Biochemist: The target is a CarD family transcriptional regulator from Eubacteriales.

Target sequence: MNRNGFDIGEYVSYGINGMCNIEDIRPMQLSQSVEKMMYYILRPESNPKSTIFVPVNNQKLVSKMRELMTKDEINAMLVRMKDRTLEWEKDVRFRTESFHEILNNGVNQDLILMIRCLHRKRQELVQLGKKLPARDSNTLKTAERLVEEEFAHVLHIKCEEVSDYIRDVLDPSA

Starting binder: DYEILEMVELKDLNAFITDGGSLHVDIKPGADPKEVEKLVKAFKLIALRRGLTIIEKQLTPEEQ

Predicted complex (target, then binder):
């Protein structure tokens, strides 16, 4: 993307922190020996008592700031994903690291693939009288919140309606 | 869902780093604003050096 910045009042996705409003962009001097640095001041929608500070000059952190998807982009992505999911990884350490990376990156396609993987595994475990491990259950809840808050905002629907919207696009013949 | 990797409890605030790559500063109710400003700047420098996002939160009395 050739865009080199964001403006006050815009909504962005910021990794695992989810959808944030850019409340301000201002210089801050952290010590006499450090030059003033510009910061994005982000307000996460899911935790508005928190304030997130992102140094404008830190490309690693700024690269986590993503424009929200448009409605057309959401619909096109969902259609392309119809028969896709992530494979469940049996190795707990590898799986935990992979899911954590997906959460941190905040890419909706990957989040939805992970959500589908976790739902499928939960259904398999229920048939055996078992439940998802607690960490995977929490990962599922976090991933759902991230997708739901962005999609609800972009699509102008309620958060609780987002899962039905996704299901209707992905499995219309169900 | 984060695990706390490092934590420091101070009179005016708690600071901790999570496995989500963030440095959190939870400011206690009734904290001295001048001391909070000084400490937050120090933690922002630490976060900058370590490539971490800083997240500030004002605690309520119930959360303390």
């Amino acid at each position: 993307m050739n865009r080199n910045g964001f403006d006050i009042g815009e909504y962005v996705s910021y990794g695992i922190n989810g959808m944030c409003n850019i409340e301000d962009i201002r210089p801050m001097q952290l010590s006499q020996s450090v030059e003033k640095m510009m910061y994005y001041i982000l307000r996460p929608e899911s935790n508005p008592k928190s304030t997130i500070f992102v140094p404008v000059n830190n490309q690693k952190l700024v690269s986590k700031m993503r424009e929200l998807m448009t409605k057309d982009e959401i619909n096109a992505m969902l259609v392309r994903m119809k028969d896709r999911t992530l494979e469940w990884e049996k190795d707990v350490r590898f799986r935990t690291e992979s899911f954590h990376e997906i959460l941190n990156n905040g890419v909706n396609q990957d989040l939805i693939l992970m959500i589908r993987c976790l739902h499928r595994k939960r259904q398999e475990l229920v048939q055996l009288g078992k439940k998802l491990p607690a960490r995977d259950s929490n990962t599922l809840k976090t991933a759902e919140r991230l997708v739901e808050e962005e999609f609800a905002h972009v699509l102008h629907i309620k958060c609780e309606e987002v899962s039905d919207y996704i299901r209707d696009v992905l499995d219309p013949s169900a | 869902d984060y695990e706390i990797l490092e934590m420091v409890e101070l009179k005016d605030l708690n600071a901790f780093i999570t496995d989500g790559g963030s440095l959190h500063v939870d400011i206690k109710p009734g904290a001295d604003p001048k001391e909070v400003e000084k400490l937050v700047k120090a933690f922002k420098l630490i976060a900058l050096r370590r490539g971490l996002t800083i997240i500030e939160k004002q605690l309520t009395p119930e959360e303390q």

Structural biologist: All structures here, and every gain or loss in binding, are computed rather than measured.

Biochemist: The binder's Lys41, in helix 1, rests against target Leu30. How does p.Lys41Phe look for binding?

Structural biologist: Poor; predicted binding falls below that of the starting design, which remains the incumbent. No reliable pose emerges, so contacts can't tell us why.

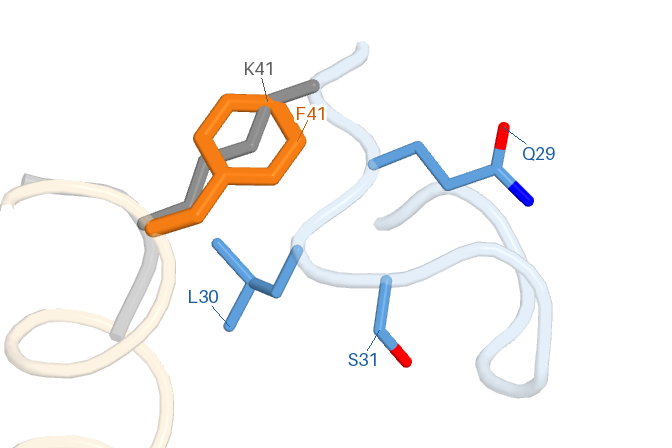
The p.Lys41Phe swap, with the old side chain gray, the new one orange, and target Gln29, Leu30 and Ser31 blue. Throughout, dashed lines are the polar contacts of just the one model drawn; the discussion ignores those that don't recur across predictions.

Biochemist: Gln58, on the binder's strand 4, only grazes target Lys49. Would p.Gln58Ile make the complex more or less stable?

Structural biologist: Much less stable, by prediction. The binder's placement becomes uncertain, which so faint an original contact doesn't explain.

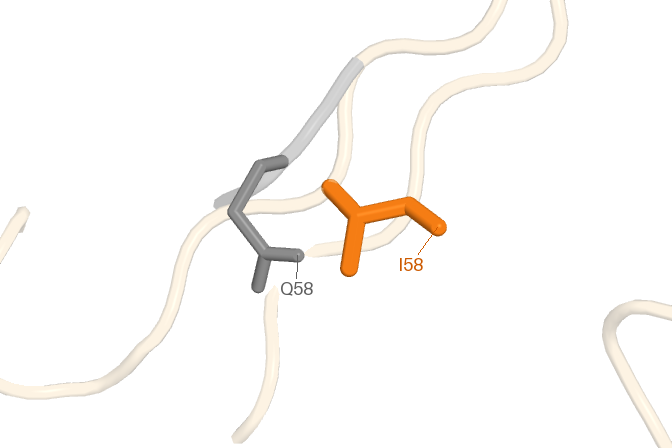
The p.Gln58Ile swap, with no target residue near enough to draw.

Biochemist: On that strand, Ile54 shares a backbone hydrogen bond with target Phe53 and leans against it. Is p.Ile54Phe worth synthesizing for tighter binding?

Structural biologist: Yes, predicted binding improves greatly, and this becomes the incumbent. Both contacts persist, so the gain may come from an aromatic ring fitting more fully against the target's ring.

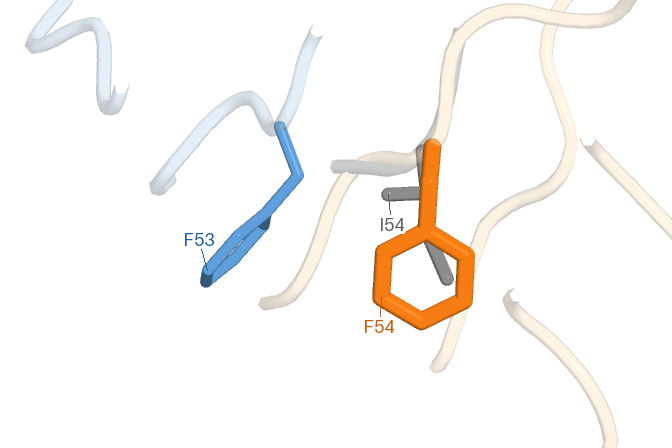
The p.Ile54Phe swap beside target Phe53.

Biochemist: Binder Glu56, also on strand 4, pairs its backbone with target Thr51 and touches target Phe53. How does p.Glu56His look?

Structural biologist: Very poor; modelled binding deteriorates sharply. There is no dependable pose, though histidine may fit badly where the two strands pair.

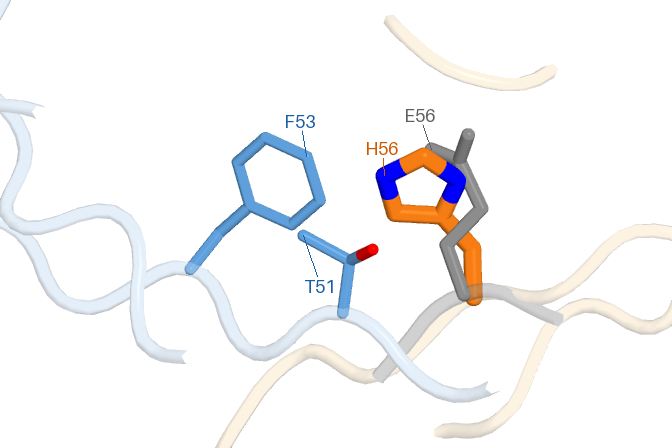
The p.Glu56His variant overlaid on the earlier pose, near target Thr51 and Phe53.

Biochemist: Leu45, in the binder's helix 1, sits against target Leu30. Is the complex more or less stable with p.Leu45Arg?

Structural biologist: Far less stable in the model. Arginine touches target Leu30 and Ser31 and hydrogen-bonds to the former's backbone, while binder Lys44 loses target Met28. The new bond probably can't repay putting a charge on a greasy patch.

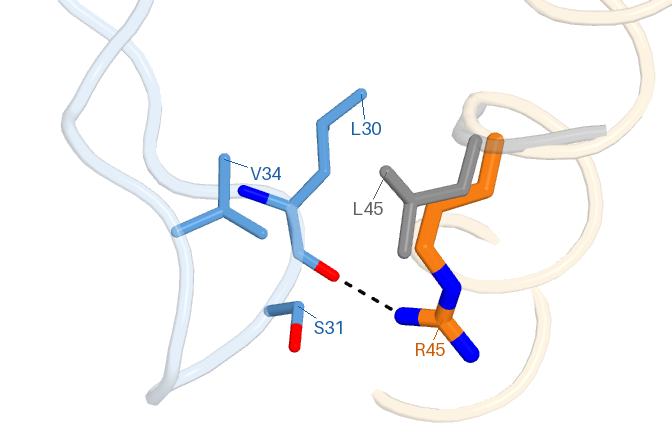
The p.Leu45Arg swap with target Leu30, Ser31 and Val34.

Biochemist: Back to binder Glu56, beside target Thr51 and Phe53. Is p.Glu56Lys worth making?

Structural biologist: No, it is predicted to bind worse. Both contacts survive, and binder Thr60 reaches target Lys49, but binder Lys41 leaves target Leu30. The charge reversal may be unfavorable, although no lost salt bridge accounts for it.

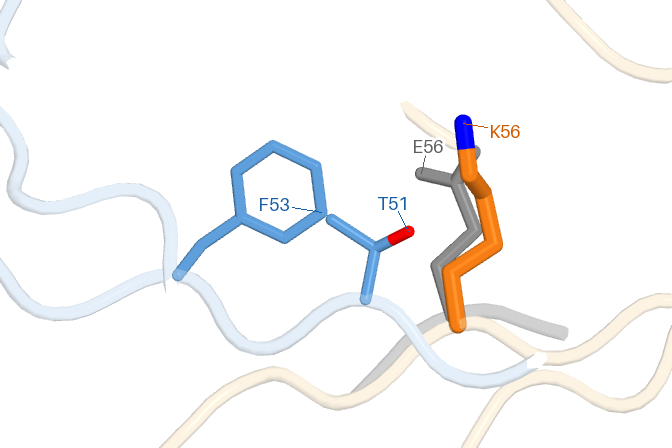
The p.Glu56Lys swap with target Thr51 and Phe53.

Biochemist: Its strand neighbor Ile55 nestles against target Ile52. What is the outlook for p.Ile55His?

Structural biologist: Computed binding drops steeply, and no convincing complex forms. A polar ring is presumably a poor substitute in a contact between two aliphatic side chains.

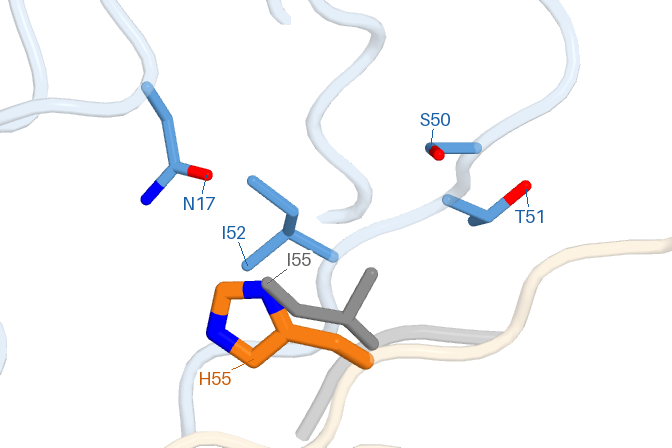
The p.Ile55His swap with target Asn17, Ser50, Thr51 and Ile52.

Biochemist: Further along, binder Lys57 brushes target Lys49 and Ser50. Would p.Lys57Asp stabilize the complex?

Structural biologist: Predicted stability is about equal, so the incumbent stays. Aspartate contacts and hydrogen-bonds to target Ser50. Binder Asp1 gains a hydrogen bond to target Thr142 and binder Glu63 a salt bridge to target Lys49, while binder Lys41 loses target Leu30. Extra polar contacts may yield little because they replace bonds to water.

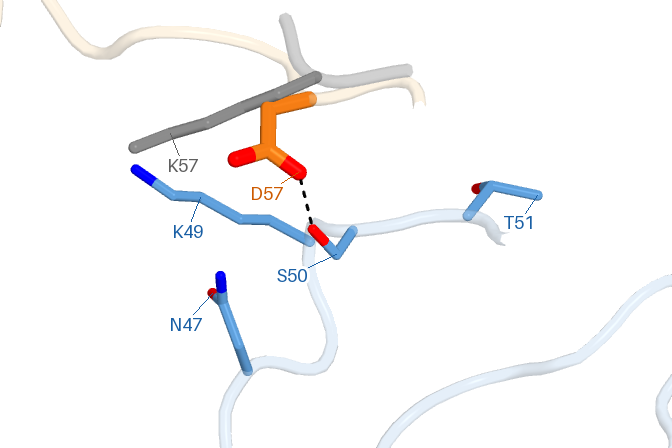
The p.Lys57Asp swap with target Asn47, Lys49, Ser50 and Thr51.

Biochemist: Is p.Leu45Gly worth synthesizing, given that the binder's leucine lies against target Leu30?

Structural biologist: No, expected binding is weaker. Glycine hardly reaches that residue, and binder Lys44 again loses target Met28. As with arginine, giving up leucine's nonpolar packing seems costly, and glycine may also loosen the helix.

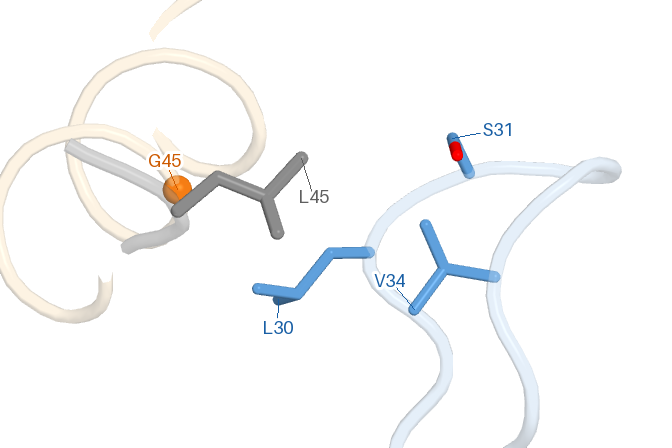
The p.Leu45Gly swap with target Leu30, Ser31 and Val34.

Biochemist: Binder Thr53, on strand 4, touches target Tyr14 and hydrogen-bonds to it. How does p.Thr53Ile look?

Structural biologist: Promising: predicted binding improves, and the swap joins Phe54 in the incumbent. Isoleucine gives up the hydrogen bond but meets target Tyr14, Val54 and Leu61. Covering that hydrophobic cluster apparently outweighs both the lost bond and binder Lys41 parting from target Leu30.

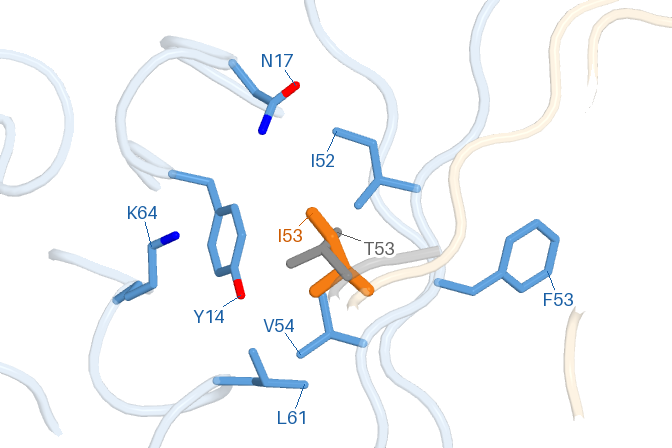
The p.Thr53Ile swap among target residues including Tyr14, Val54 and Leu61.

Biochemist: In this incumbent, Glu56 has just its backbone bond to target Thr51. More or less stable with p.Glu56Val?

Structural biologist: Much less stable, computationally. The bond holds and valine touches target Phe53, while binder Leu48 and Lys57 gain target Leu30 and Ser50, respectively. These contacts don't explain the drop.

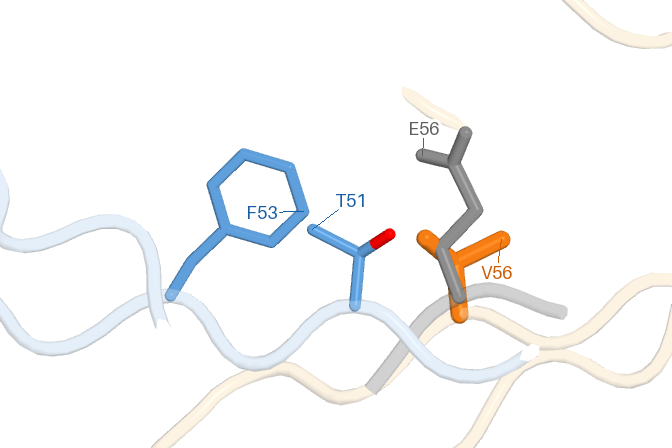
The p.Glu56Val swap with target Thr51 and Phe53.

Biochemist: Binder Ile53 now covers target Tyr14, Val54 and Leu61. Does p.Ile53Glu merit synthesis?

Structural biologist: No, it is expected to bind far worse. On the target, glutamate hydrogen-bonds to Tyr14, still touches it and Leu61, and forms a salt bridge with Lys64, but loses Val54. Partly burying a carboxylate likely costs more than those bonds return.

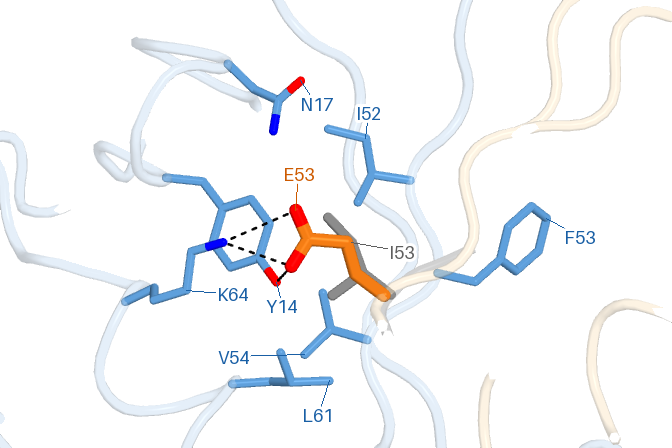
The p.Ile53Glu swap among target residues including Tyr14, Val54, Leu61 and Lys64.

Biochemist: Leu52, in the binder loop before that strand, just skims target Leu61. How does p.Leu52Glu fare?

Structural biologist: Badly; predicted binding falls a long way, with no trustworthy pose. Perhaps a charge is unwelcome at the edge of the same hydrophobic cluster.

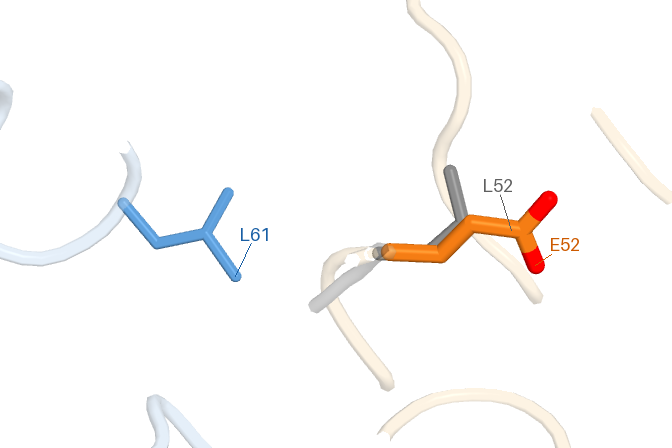
The p.Leu52Glu variant overlaid on the earlier pose, near target Leu61.

Biochemist: Binder Lys57 lightly touches target Asn47, Lys49 and Ser50. What would p.Lys57Ala do to the complex's stability?

Structural biologist: Lower it greatly, the model says, leaving the pose unresolved. Since aspartate is tolerated in an earlier incumbent, this position may need a polar side chain more than a particular charge.

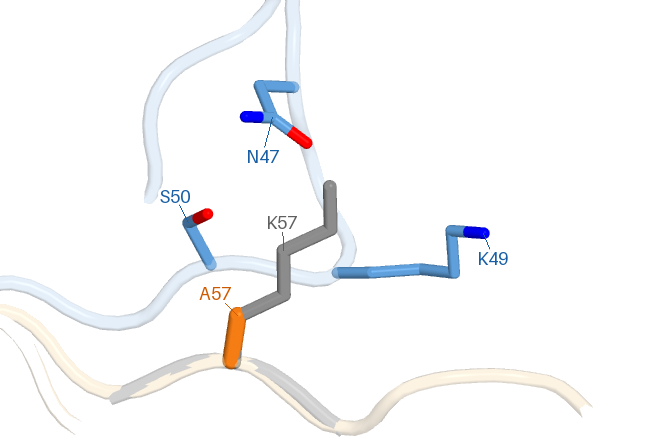
The p.Lys57Ala variant overlaid on the earlier pose, near target Asn47, Lys49 and Ser50.

Biochemist: Returning to binder Leu52 and its glancing contact with target Leu61, is p.Leu52Trp worth making?

Structural biologist: No, modelled binding is worse. Tryptophan still only grazes that residue, although binder Leu48 picks up target Leu30. The extra bulk seems to find nothing to fill.

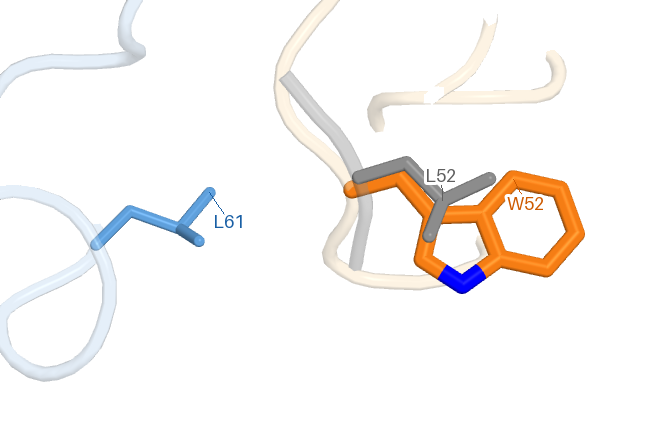
The p.Leu52Trp swap beside target Leu61.

Biochemist: Gly20, in another binder loop, scarcely reaches target Lys64. How does p.Gly20Tyr look?

Structural biologist: Promising: computed binding improves, making this the incumbent. Tyrosine lies against target Ile16, His100, Leu103 and Asn104, while binder Tyr2 loses its contacts there. Binder Glu3 gains a salt bridge to target Arg135, binder Asp19 a backbone hydrogen bond to target His100, and binder Lys57 a contact with target Lys49. The new ring plausibly covers this patch better than binder Tyr2 does.

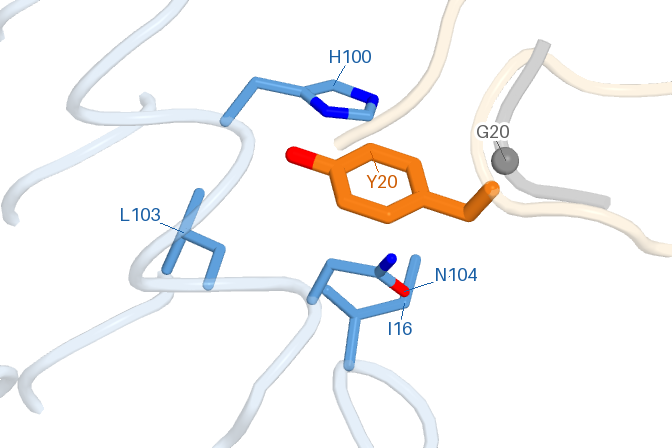
The p.Gly20Tyr swap with target Ile16, His100, Leu103 and Asn104.

Biochemist: Glu63, in the binder's tail, has no lasting target contact. Would p.Glu63Tyr leave the complex more or less stable?

Structural biologist: Far less stable, by prediction. No clear binding mode appears, and there is no lost contact at this position to blame.

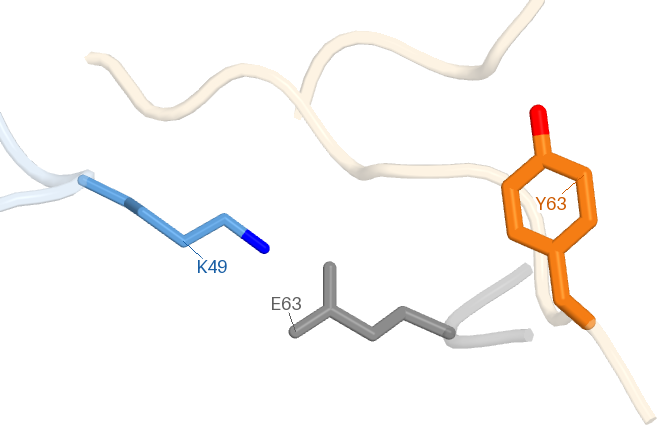
The p.Glu63Tyr variant overlaid on the earlier pose, near target Lys49.

Biochemist: Binder Phe54 holds target Phe53 through packing and a backbone bond. Is p.Phe54Leu worth synthesizing?

Structural biologist: No, predicted binding is much weaker, and the binder can't be placed reliably. With both leucine and isoleucine well behind phenylalanine, hydrophobicity alone seems insufficient; the ring probably matters.

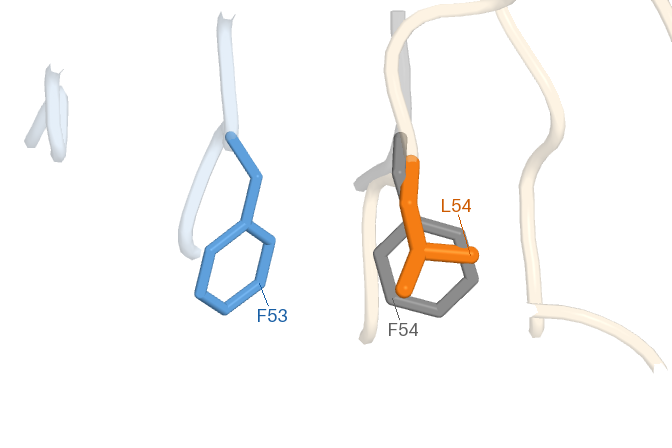
The p.Phe54Leu swap beside target Phe53.

Biochemist: How does p.Glu63Asp look, at that binder tail position with no steady partner?

Structural biologist: Unremarkable, with modelled binding about unchanged, so the incumbent stays. Aspartate merely brushes target Lys49. Keeping the negative charge may be what separates it from tyrosine.

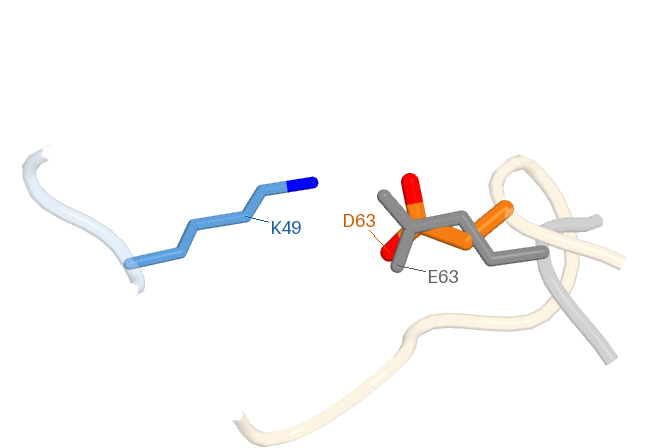
The p.Glu63Asp swap beside target Lys49.

Biochemist: Which design comes out best overall?

Structural biologist: The one carrying p.Ile54Phe, p.Thr53Ile and p.Gly20Tyr. It is predicted to bind far better than the start, with a confidently modelled interface.

Its sequence: DYEILEMVELKDLNAFITDYGSLHVDIKPGADPKEVEKLVKAFKLIALRRGLIFIEKQLTPEEQ

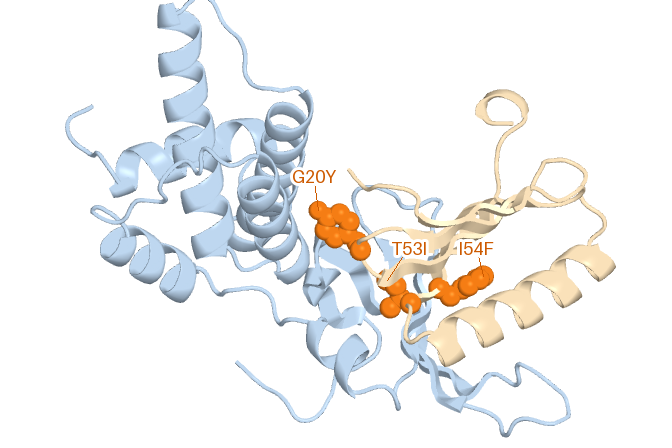
The whole final complex, with the target pale blue, the binder pale orange, and side chains that differ from the start as orange spheres.

Biochemist: So what does this target want from a binder?

Structural biologist: The predictions favor a binder strand that pairs its backbone with target Thr51 and Phe53. Along it, they prefer nonpolar Ile53 against the target's Tyr14, Val54 and Leu61, aromatic Phe54 against the target's Phe53, and aliphatic Ile55 against the target's Ile52. Binder position 56 does best with glutamate among the residues tried, and 57 with lysine or aspartate.

Around that strand, the binder's Lys44, Leu45 and Leu48 cover a greasy target surface including Met28, Leu30, Met37 and Pro55, with leucine preferred at 45. Binder Tyr20 adds a ring against the target helix bearing His100, and binder Asp1 and Glu3 make polar links to target Thr142 and Arg135.

In the binder, the predictions disfavor charge at 45, 52 or 53, glycine at 45, tryptophan at 52, histidine at 55, alanine at 57 and losing the ring at 54. They also warn against hydrophobic swaps at Lys41, Gln58 and Glu63, even though these residues touch the target little.